# Fitting a minibinder to a Chromatiales host attachment protein

The binder covers a surface of the target, a host attachment protein from Chromatiales, where an exposed strand edge lies beside a helix. The strand offers backbone hydrogen bonds, and around it nonpolar patches mix with charged side chains.

Target sequence: MPISWVLAADSSHAKILQADNRATPLVLVEEMEHPEARMKNADFYSDNAGRSFDSGGQGRHAMEPEVDAKSTEAQRFARTLCDRLRQAATDGRYDKLYVLAAPAFLGILRECLDDNVKGRIAGEVPKDVVRQTAEDIRKKLPDFL

Starting 68-residue binder: PQLIYDEDEPEDAIEYVDYLFRRYFLAKEYKFEYYRKNSKINDEEFEYYLALYRRLLRLREERLARNQ

Modelled complex:
């Protein structure tokens, strides 16, 4: 019988929950935080500014969304979550995956998910629900997982 | 994967799919050969989200008309 995992995440916080192959309540498996995603650009700038900006600044003026420290930290957290899901899939810990995340962060997660994990995704919910209870998160998902 | 959303409040789903088109699918248009060669997006997935985007925009328009 398939085991479902549920990832609820935003750019600084994530929960992985499990349901044992039926309409059961979600049980928390793991909780992760990435406090660096809350750092202001000013804090990042003041601590390390002098050396890192001498080496060719023209590339950093491109109109790419990845140029500020907040976007970079969100991408780093997404890679951490993607690696965790990849390892767990390889270890046989889940068969189906549901992902609930704020719209922009869901898009970032999609960039780093490999084909094996993507193939297990049964549903996506573009909402930030990470601070909700397991019961409330369960209500966002189909009646049968 | 199936996108799960509230048909009466499609705005978050619109934002997600719009994000995918701006960052991922339309950037693919400028670097189409690189992304196609690296298999980041297949045609079936693109067509799914395109059809979904059109549906979501229609749902929003219908809700706004109902509220007028």
């Amino acid at each position: 019988m398939p085991i479902s995992w549920v990832l609820a995440a935003d750019s600084s916080h994530a929960k992985i929950l499990q349901a044992d192959n039926r309409a059961t309540p979600l049980v928390l498996v793991e909780e992760m935080e990435h406090p660096e995603a809350r750092m202001k650009n000013a804090d990042f700038y003041s601590d390390n500014a002098g050396r890192s900006f001498d080496s060719g600044g023209q590339g950093r003026h491109a109109m790419e969304p990845e140029v500020d420290a907040k976007s970079t930290e969100a991408q780093r957290f997404a890679r951490t979550l993607c690696d965790r899901l990849r390892q767990a899939a390889t270890d046989g810990r889940y068969d189906k995956l549901y992902v609930l995340a704020a719209p922009a962060f869901l898009g970032i997660l999609r960039e780093c998910l490999d084909d094996n994990v993507k193939g297990r995704i049964a549903g996506e919910v573009p909402k930030d629900v990470v601070r909700q209870t397991a019961e409330d998160i369960r209500k966002k998902l189909p009646d049968f997982l | 994967p199936q996108l799960i959303y509230d048909e009466d409040e499609p705005e978050d789903a619109i934002e997600y799919v719009d994000y995918l088109f701006r960052r991922y699918f339309l950037a693919k248009e400028y670097k189409f050969e690189y992304y196609r060669k690296n298999s980041k997006i297949n045609d079936e997935e693109f067509e799914y989200y395109l059809a979904l985007y059109r549906r979501l925009l229609r749902l929003r328009e219908e809700r706004l008309a109902r509220n007028q």

Every structure and binding effect here is computed, not measured. Each mutant is built on and compared with the baseline, the best design so far. Substitutions are always in the binder.

## Mutant 1

Strand residue L3 rests on target E124 and P126, and first-helix L20 on target R110. Is predicted binding enhanced by L to N at position 3 with L to D at position 20?

Result: No, greatly diminished. No reliable pose emerges. Both substitutions probably sacrifice nonpolar packing, but their effects cannot be separated.

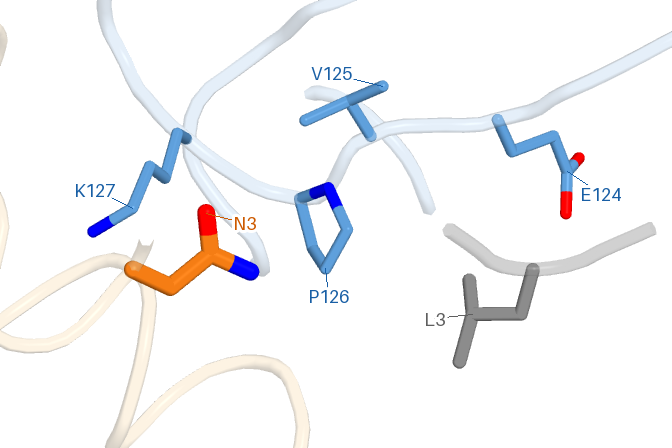
L to N at position 3, overlaid on the earlier pose near target E124 and P126, with the old side chain gray, the new orange and target residues blue. In every panel, a dashed line is a polar contact in that particular model; a bond that most other predictions lack is treated as absent in the text.

## Mutant 2

Binder Q2 pairs its backbone with target A122 and E124; I4 pairs with E124 and touches target G123, V125 and P142. Does Q to D at position 2 with I to V at position 4 at least match the baseline?

Result: No, predicted binding falls short, and the pose is uncertain. Aspartate's poor strand propensity or valine's smaller size could be responsible.

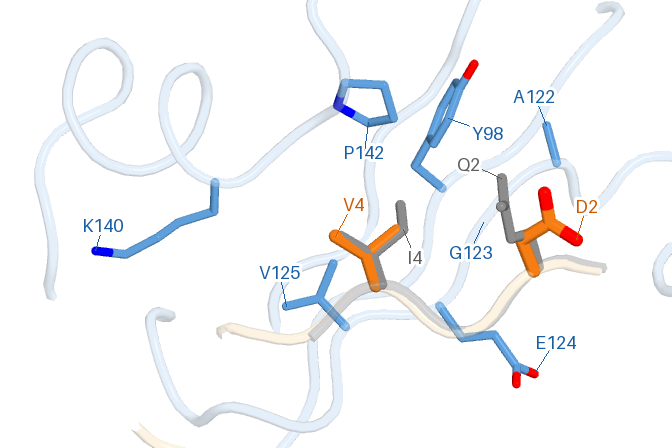
Q to D at position 2 and I to V at position 4, near target A122, E124 and P142.

## Mutant 3

Does Q to H at position 2, opposite target A122 and E124, raise predicted binding?

Result: It doesn't; it lowers it. The binder has no dependable placement, so contacts cannot explain why.

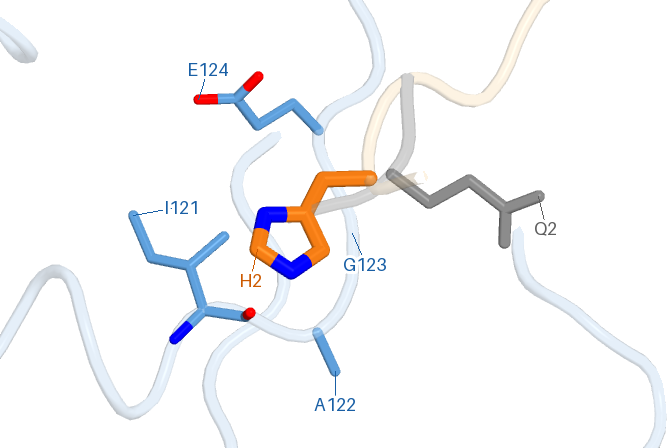
Q to H at position 2, beside target I121 through E124.

## Mutant 4

First-helix Y16 nestles among target P103, L106, G107, E124 and P126, hydrogen bonding to E124. Would Y to I at position 16 make a stronger or weaker candidate?

Result: Much weaker, the prediction suggests, with no trustworthy pose. Isoleucine lacks the ring and hydroxyl that probably let tyrosine bridge the target's helix and strand.

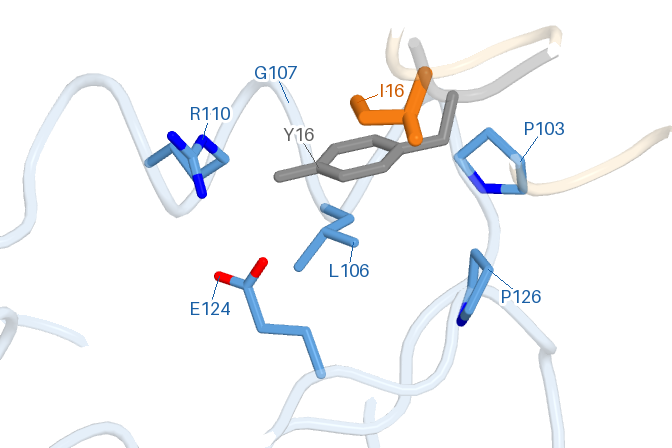
Y to I at position 16, among target P103, L106 and E124.

## Mutant 5

Loop residue K40 only grazes target K118. Is predicted binding enhanced by K to L at position 40?

Result: Yes, enhanced, and this becomes the baseline. L40 lies against target E111, and binder E9 gains a salt bridge to target K127, though a few other contacts lapse. Removing positive charge near target R110 and K118 may help.

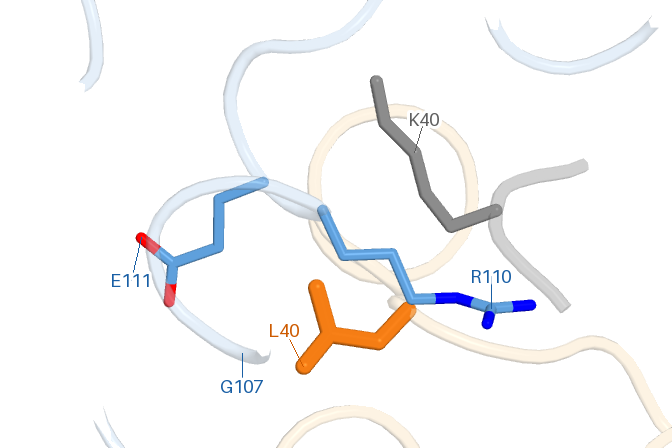
K to L at position 40, near target R110 and E111, with the old binder overlaid on the new pose.

## Mutant 6

Binder Q2 still pairs with target A122 and E124. Does Q to Y at position 2 clear the bar set by the baseline?

Result: Yes, it matches it in predicted binding, but is not kept. Y2 hydrogen bonds to target R110 and touches I121 and E124, yet loses the backbone bond to A122. These changes may cancel.

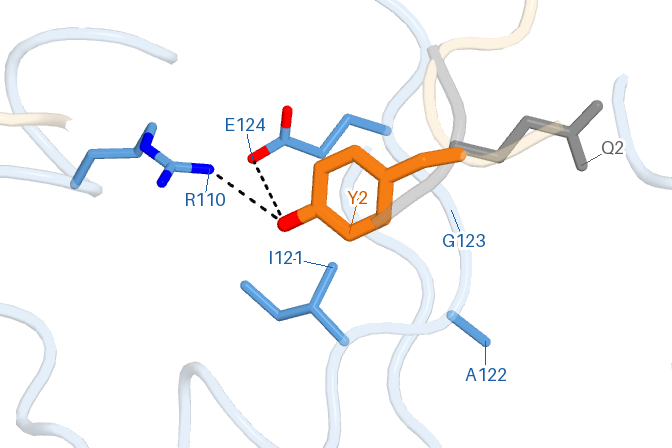
Q to Y at position 2, near target R110, I121 and E124.

## Mutant 7

Third-helix E45 forms a salt bridge with target R110. Does E to V at position 45 raise predicted binding?

Result: It doesn't; it lowers it. Valine makes no lasting contact, and binder E9 and L40 lose their links to target K127 and E111. Target R110 apparently benefits from an acidic partner.

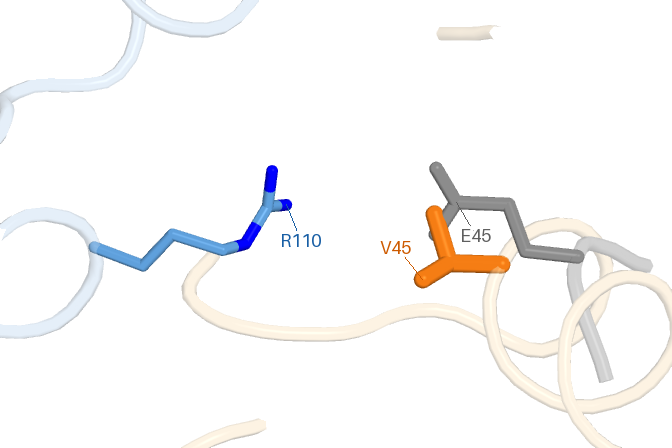
E to V at position 45, beside target R110.

## Mutant 8

Loop residue L40 leans on target E111. Would L to P at position 40 make a stronger or weaker candidate?

Result: Stronger, by prediction, and it becomes the baseline. P40 fits against target R110 and E111 while its backbone hydrogen bonds to R110 and K118. Binder I41 also reaches R110. Proline's rigid ring may hold the loop in a suitable shape.

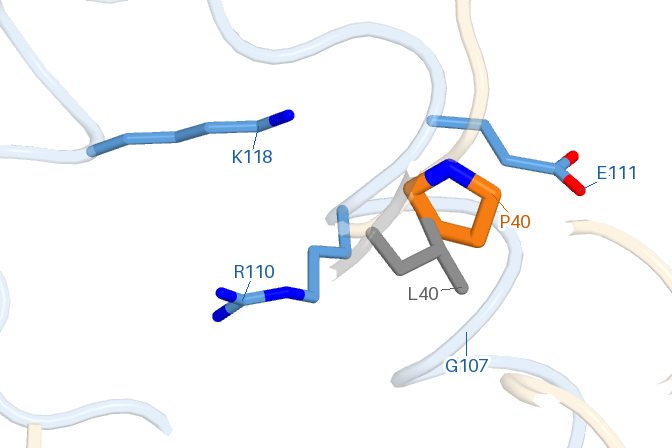
L to P at position 40, near target R110, E111 and K118.

## Mutant 9

Second-helix N38 has no persistent target contact. Is predicted binding enhanced by N to H at position 38?

Result: No, essentially unaltered, so N38 stays. Histidine merely brushes target E111, probably too lightly to matter.

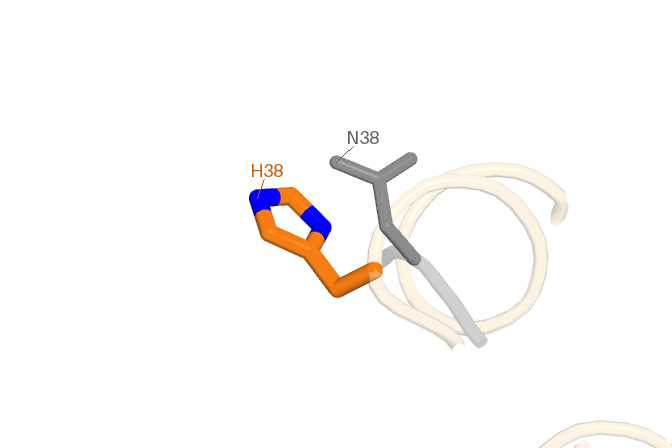
N to H at position 38, with no target residue near enough to draw.

## Mutant 10

In the first helix, L20 skims target G107 and R110, while R23 touches target E111 and forms a salt bridge with it. Does L to F at position 20 with R to E at position 23 at least equal the baseline?

Result: No, predicted binding falls far short. F20 meets R110, but E23 puts negative charge beside E111. Losing the salt bridge is a plausible cause, though phenylalanine's bulk may contribute.

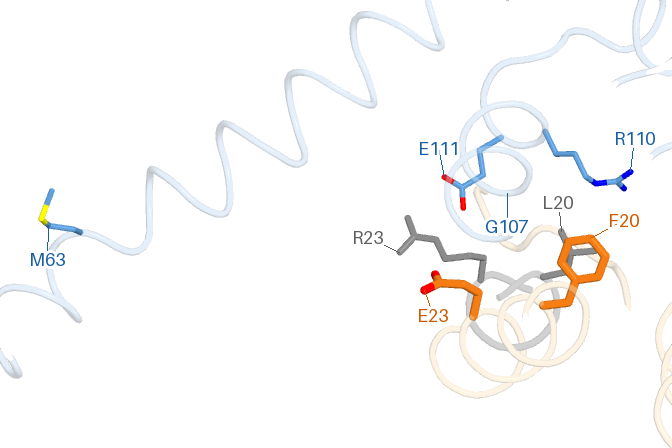
L to F at position 20 and R to E at position 23, facing target R110 and E111.

## Mutant 11

Binder Q2 pairs with target A122 and E124; third-helix L56 has no regular target contact. Does Q to Y at position 2 with L to A at position 56 raise predicted binding?

Result: It does, and both enter the baseline. Y2 rests on A122 and keeps the E124 backbone bond. Binder D12 gains contact with target P126, and Y49 with target R110. A56 stays off the interface. Tyrosine alone was neutral on an earlier baseline, so the credit remains unclear.

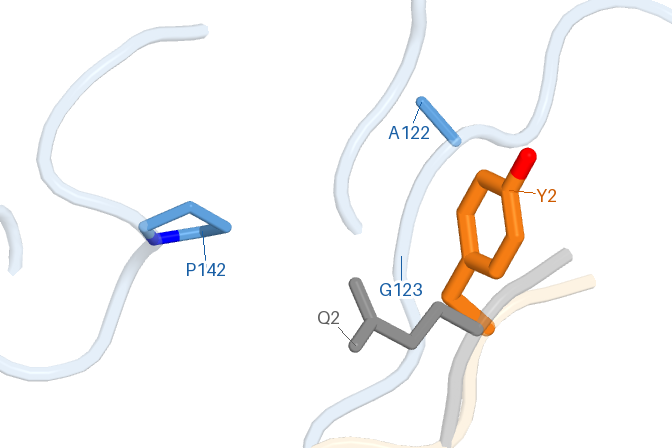
Q to Y at position 2, near target A122, G123 and P142.

## Mutant 12

First-helix D12 touches target P103 and P126 and forms a salt bridge with K127. Would D to E at position 12 make a stronger or weaker candidate?

Result: Neither; it is predicted to be equivalent, and D12 stays. Glutamate preserves the salt bridge and P103 contact, suggesting that charge matters more than length.

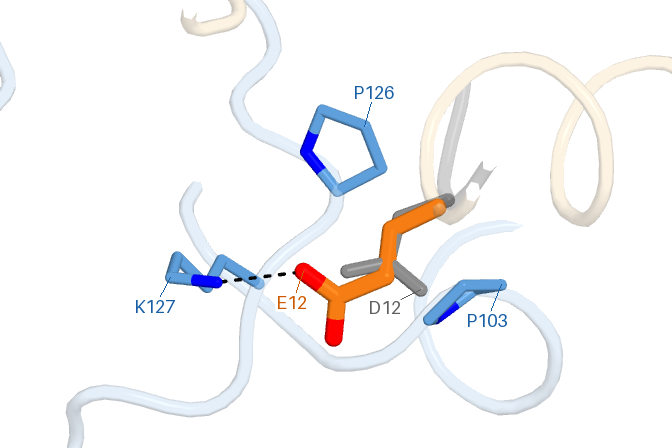
D to E at position 12, beside target P103, P126 and K127.

## Mutant 13

Binder Y2 covers target A122 and pairs with E124. Is predicted binding enhanced by Y to F at position 2?

Result: No, essentially unaltered, and Y2 stays. F2 loses the A122 contact but retains the backbone bond, so the hydroxyl appears dispensable.

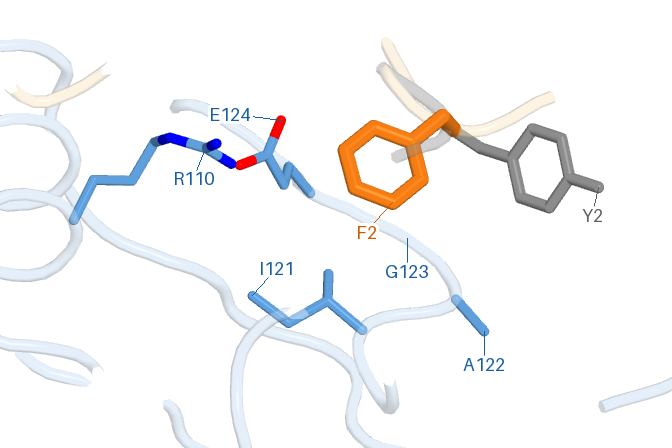
Y to F at position 2, near target A122 and E124.

## Mutant 14

Binder L20 lightly touches target G107 and R110, while P40 engages target R110, E111 and K118. Does L to Y at position 20 with P to Q at position 40 keep up with the baseline?

Result: No, predicted binding falls far short. Neither new residue holds a target contact, and binder Y16 loses its grip on target E124. A looser loop, crowding at position 20, or both may be responsible.

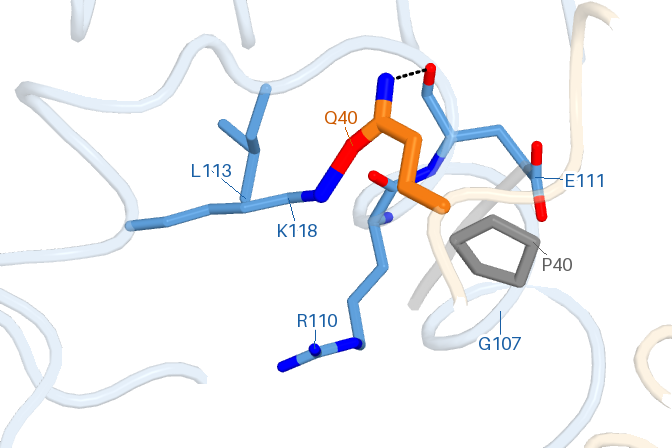
P to Q at position 40, near target R110, E111 and K118.

## Mutant 15

Strand residue I4 pairs with target E124 and sits against V125 and P142. Does I to Y at position 4 raise predicted binding?

Result: It doesn't; computed binding is flat, and I4 stays. Tyrosine keeps those contacts and adds target G123, so the site seems to have room for a ring without rewarding it.

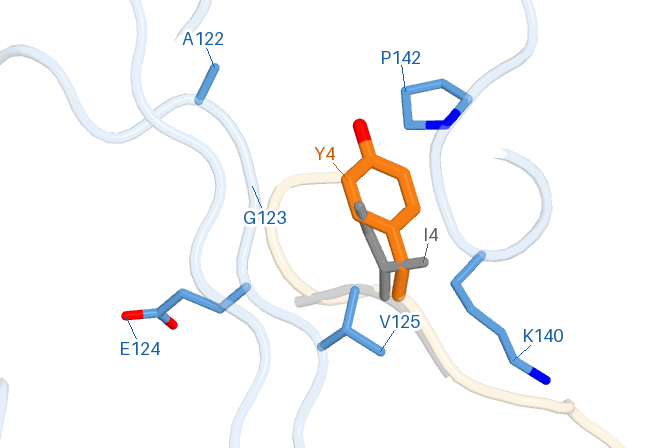
I to Y at position 4, beside target G123, V125 and P142.

## Mutant 16

Binder L20 still grazes target G107 and R110, and R23 still bridges to target E111. On the present baseline, would L to F at position 20 with R to E at position 23 be stronger or weaker?

Result: Much weaker again in prediction. F20 touches R110, E23 finds no stable partner, and binder P40 and Y49 lose hydrogen bonds to R110. Either charge reversal or disturbance around R110 could explain it.

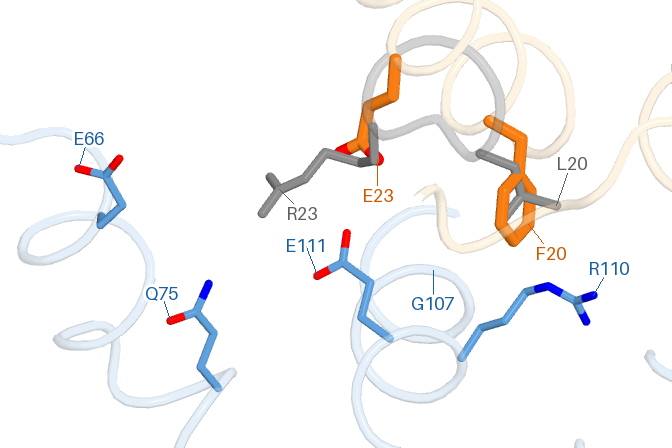
L to F at position 20 and R to E at position 23, near target G107, R110 and E111.

## Mutant 17

Second-helix Y35 lies against target P65. Is predicted binding enhanced by Y to W at position 35?

Result: No, essentially unaltered, and Y35 stays. Tryptophan covers the same proline, suggesting that either aromatic face serves.

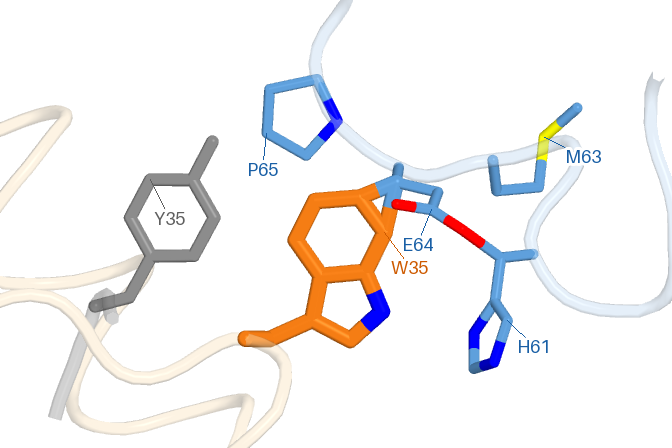
Y to W at position 35, near target M63 and P65, with the old binder overlaid on the new pose.

## Mutant 18

Binder L3 touches target P126; I4 pairs with target E124 and contacts V125 and P142. Does L to F at position 3 with I to L at position 4 at least match the baseline?

Result: No, predicted binding falls far short. The local contacts survive and F3 adds E124, although binder Y49 stops packing against target R110. These contacts do not explain so large a drop.

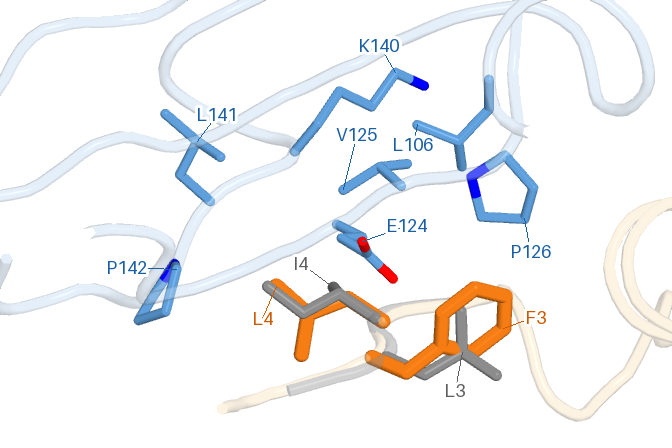
L to F at position 3 and I to L at position 4, along target E124, V125 and P126.

## Mutant 19

First-helix R22 makes no sustained target contact. Does R to F at position 22 raise predicted binding?

Result: It doesn't; computed binding is flat, and R22 stays. Phenylalanine finds no partner either, which probably explains the indifference.

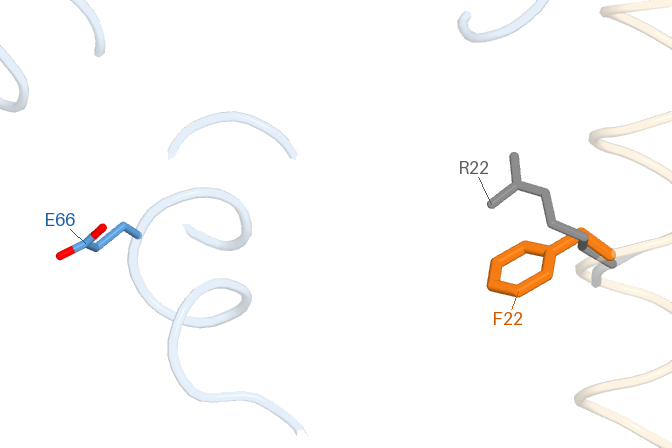
R to F at position 22, near target E66.

## What this target wants

The best design is mutant 11, predicted to bind far better than the start. It carries Q to Y at position 2, K to P at position 40 and L to A at position 56.

Final sequence: PYLIYDEDEPEDAIEYVDYLFRRYFLAKEYKFEYYRKNSPINDEEFEYYLALYRRALRLREERLARNQ

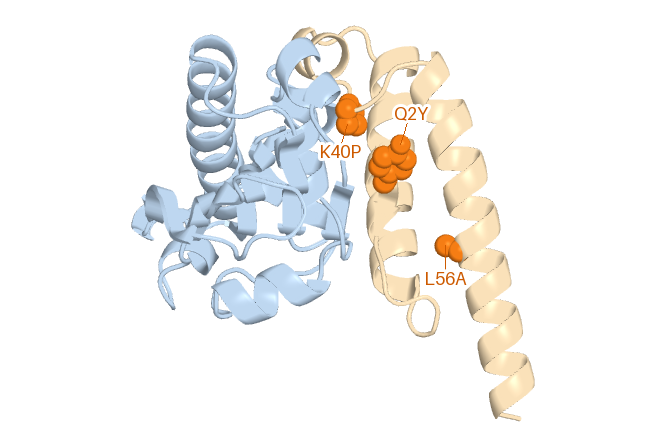
The final complex, with the target pale blue, the binder pale orange and side chains that differ from the start as orange spheres.

The predictions favor a binder strand paired with target E124, with tyrosine or phenylalanine at position 2, leucine at 3, and isoleucine or tyrosine at 4. Binder Y16 supplies a central ring and hydrogen bond, and an aromatic at 35 covers target P65. At position 40, proline is favored over leucine, and leucine over lysine.

They also favor complementary charges: acids at binder positions 12 and 45 for target K127 and R110, and arginine at 23 for target E111. They disfavor histidine at 2, isoleucine at 16 and valine at 45. Replacing L3 or L20, or reversing the charge at 23, looks risky, although that evidence comes only from paired substitutions.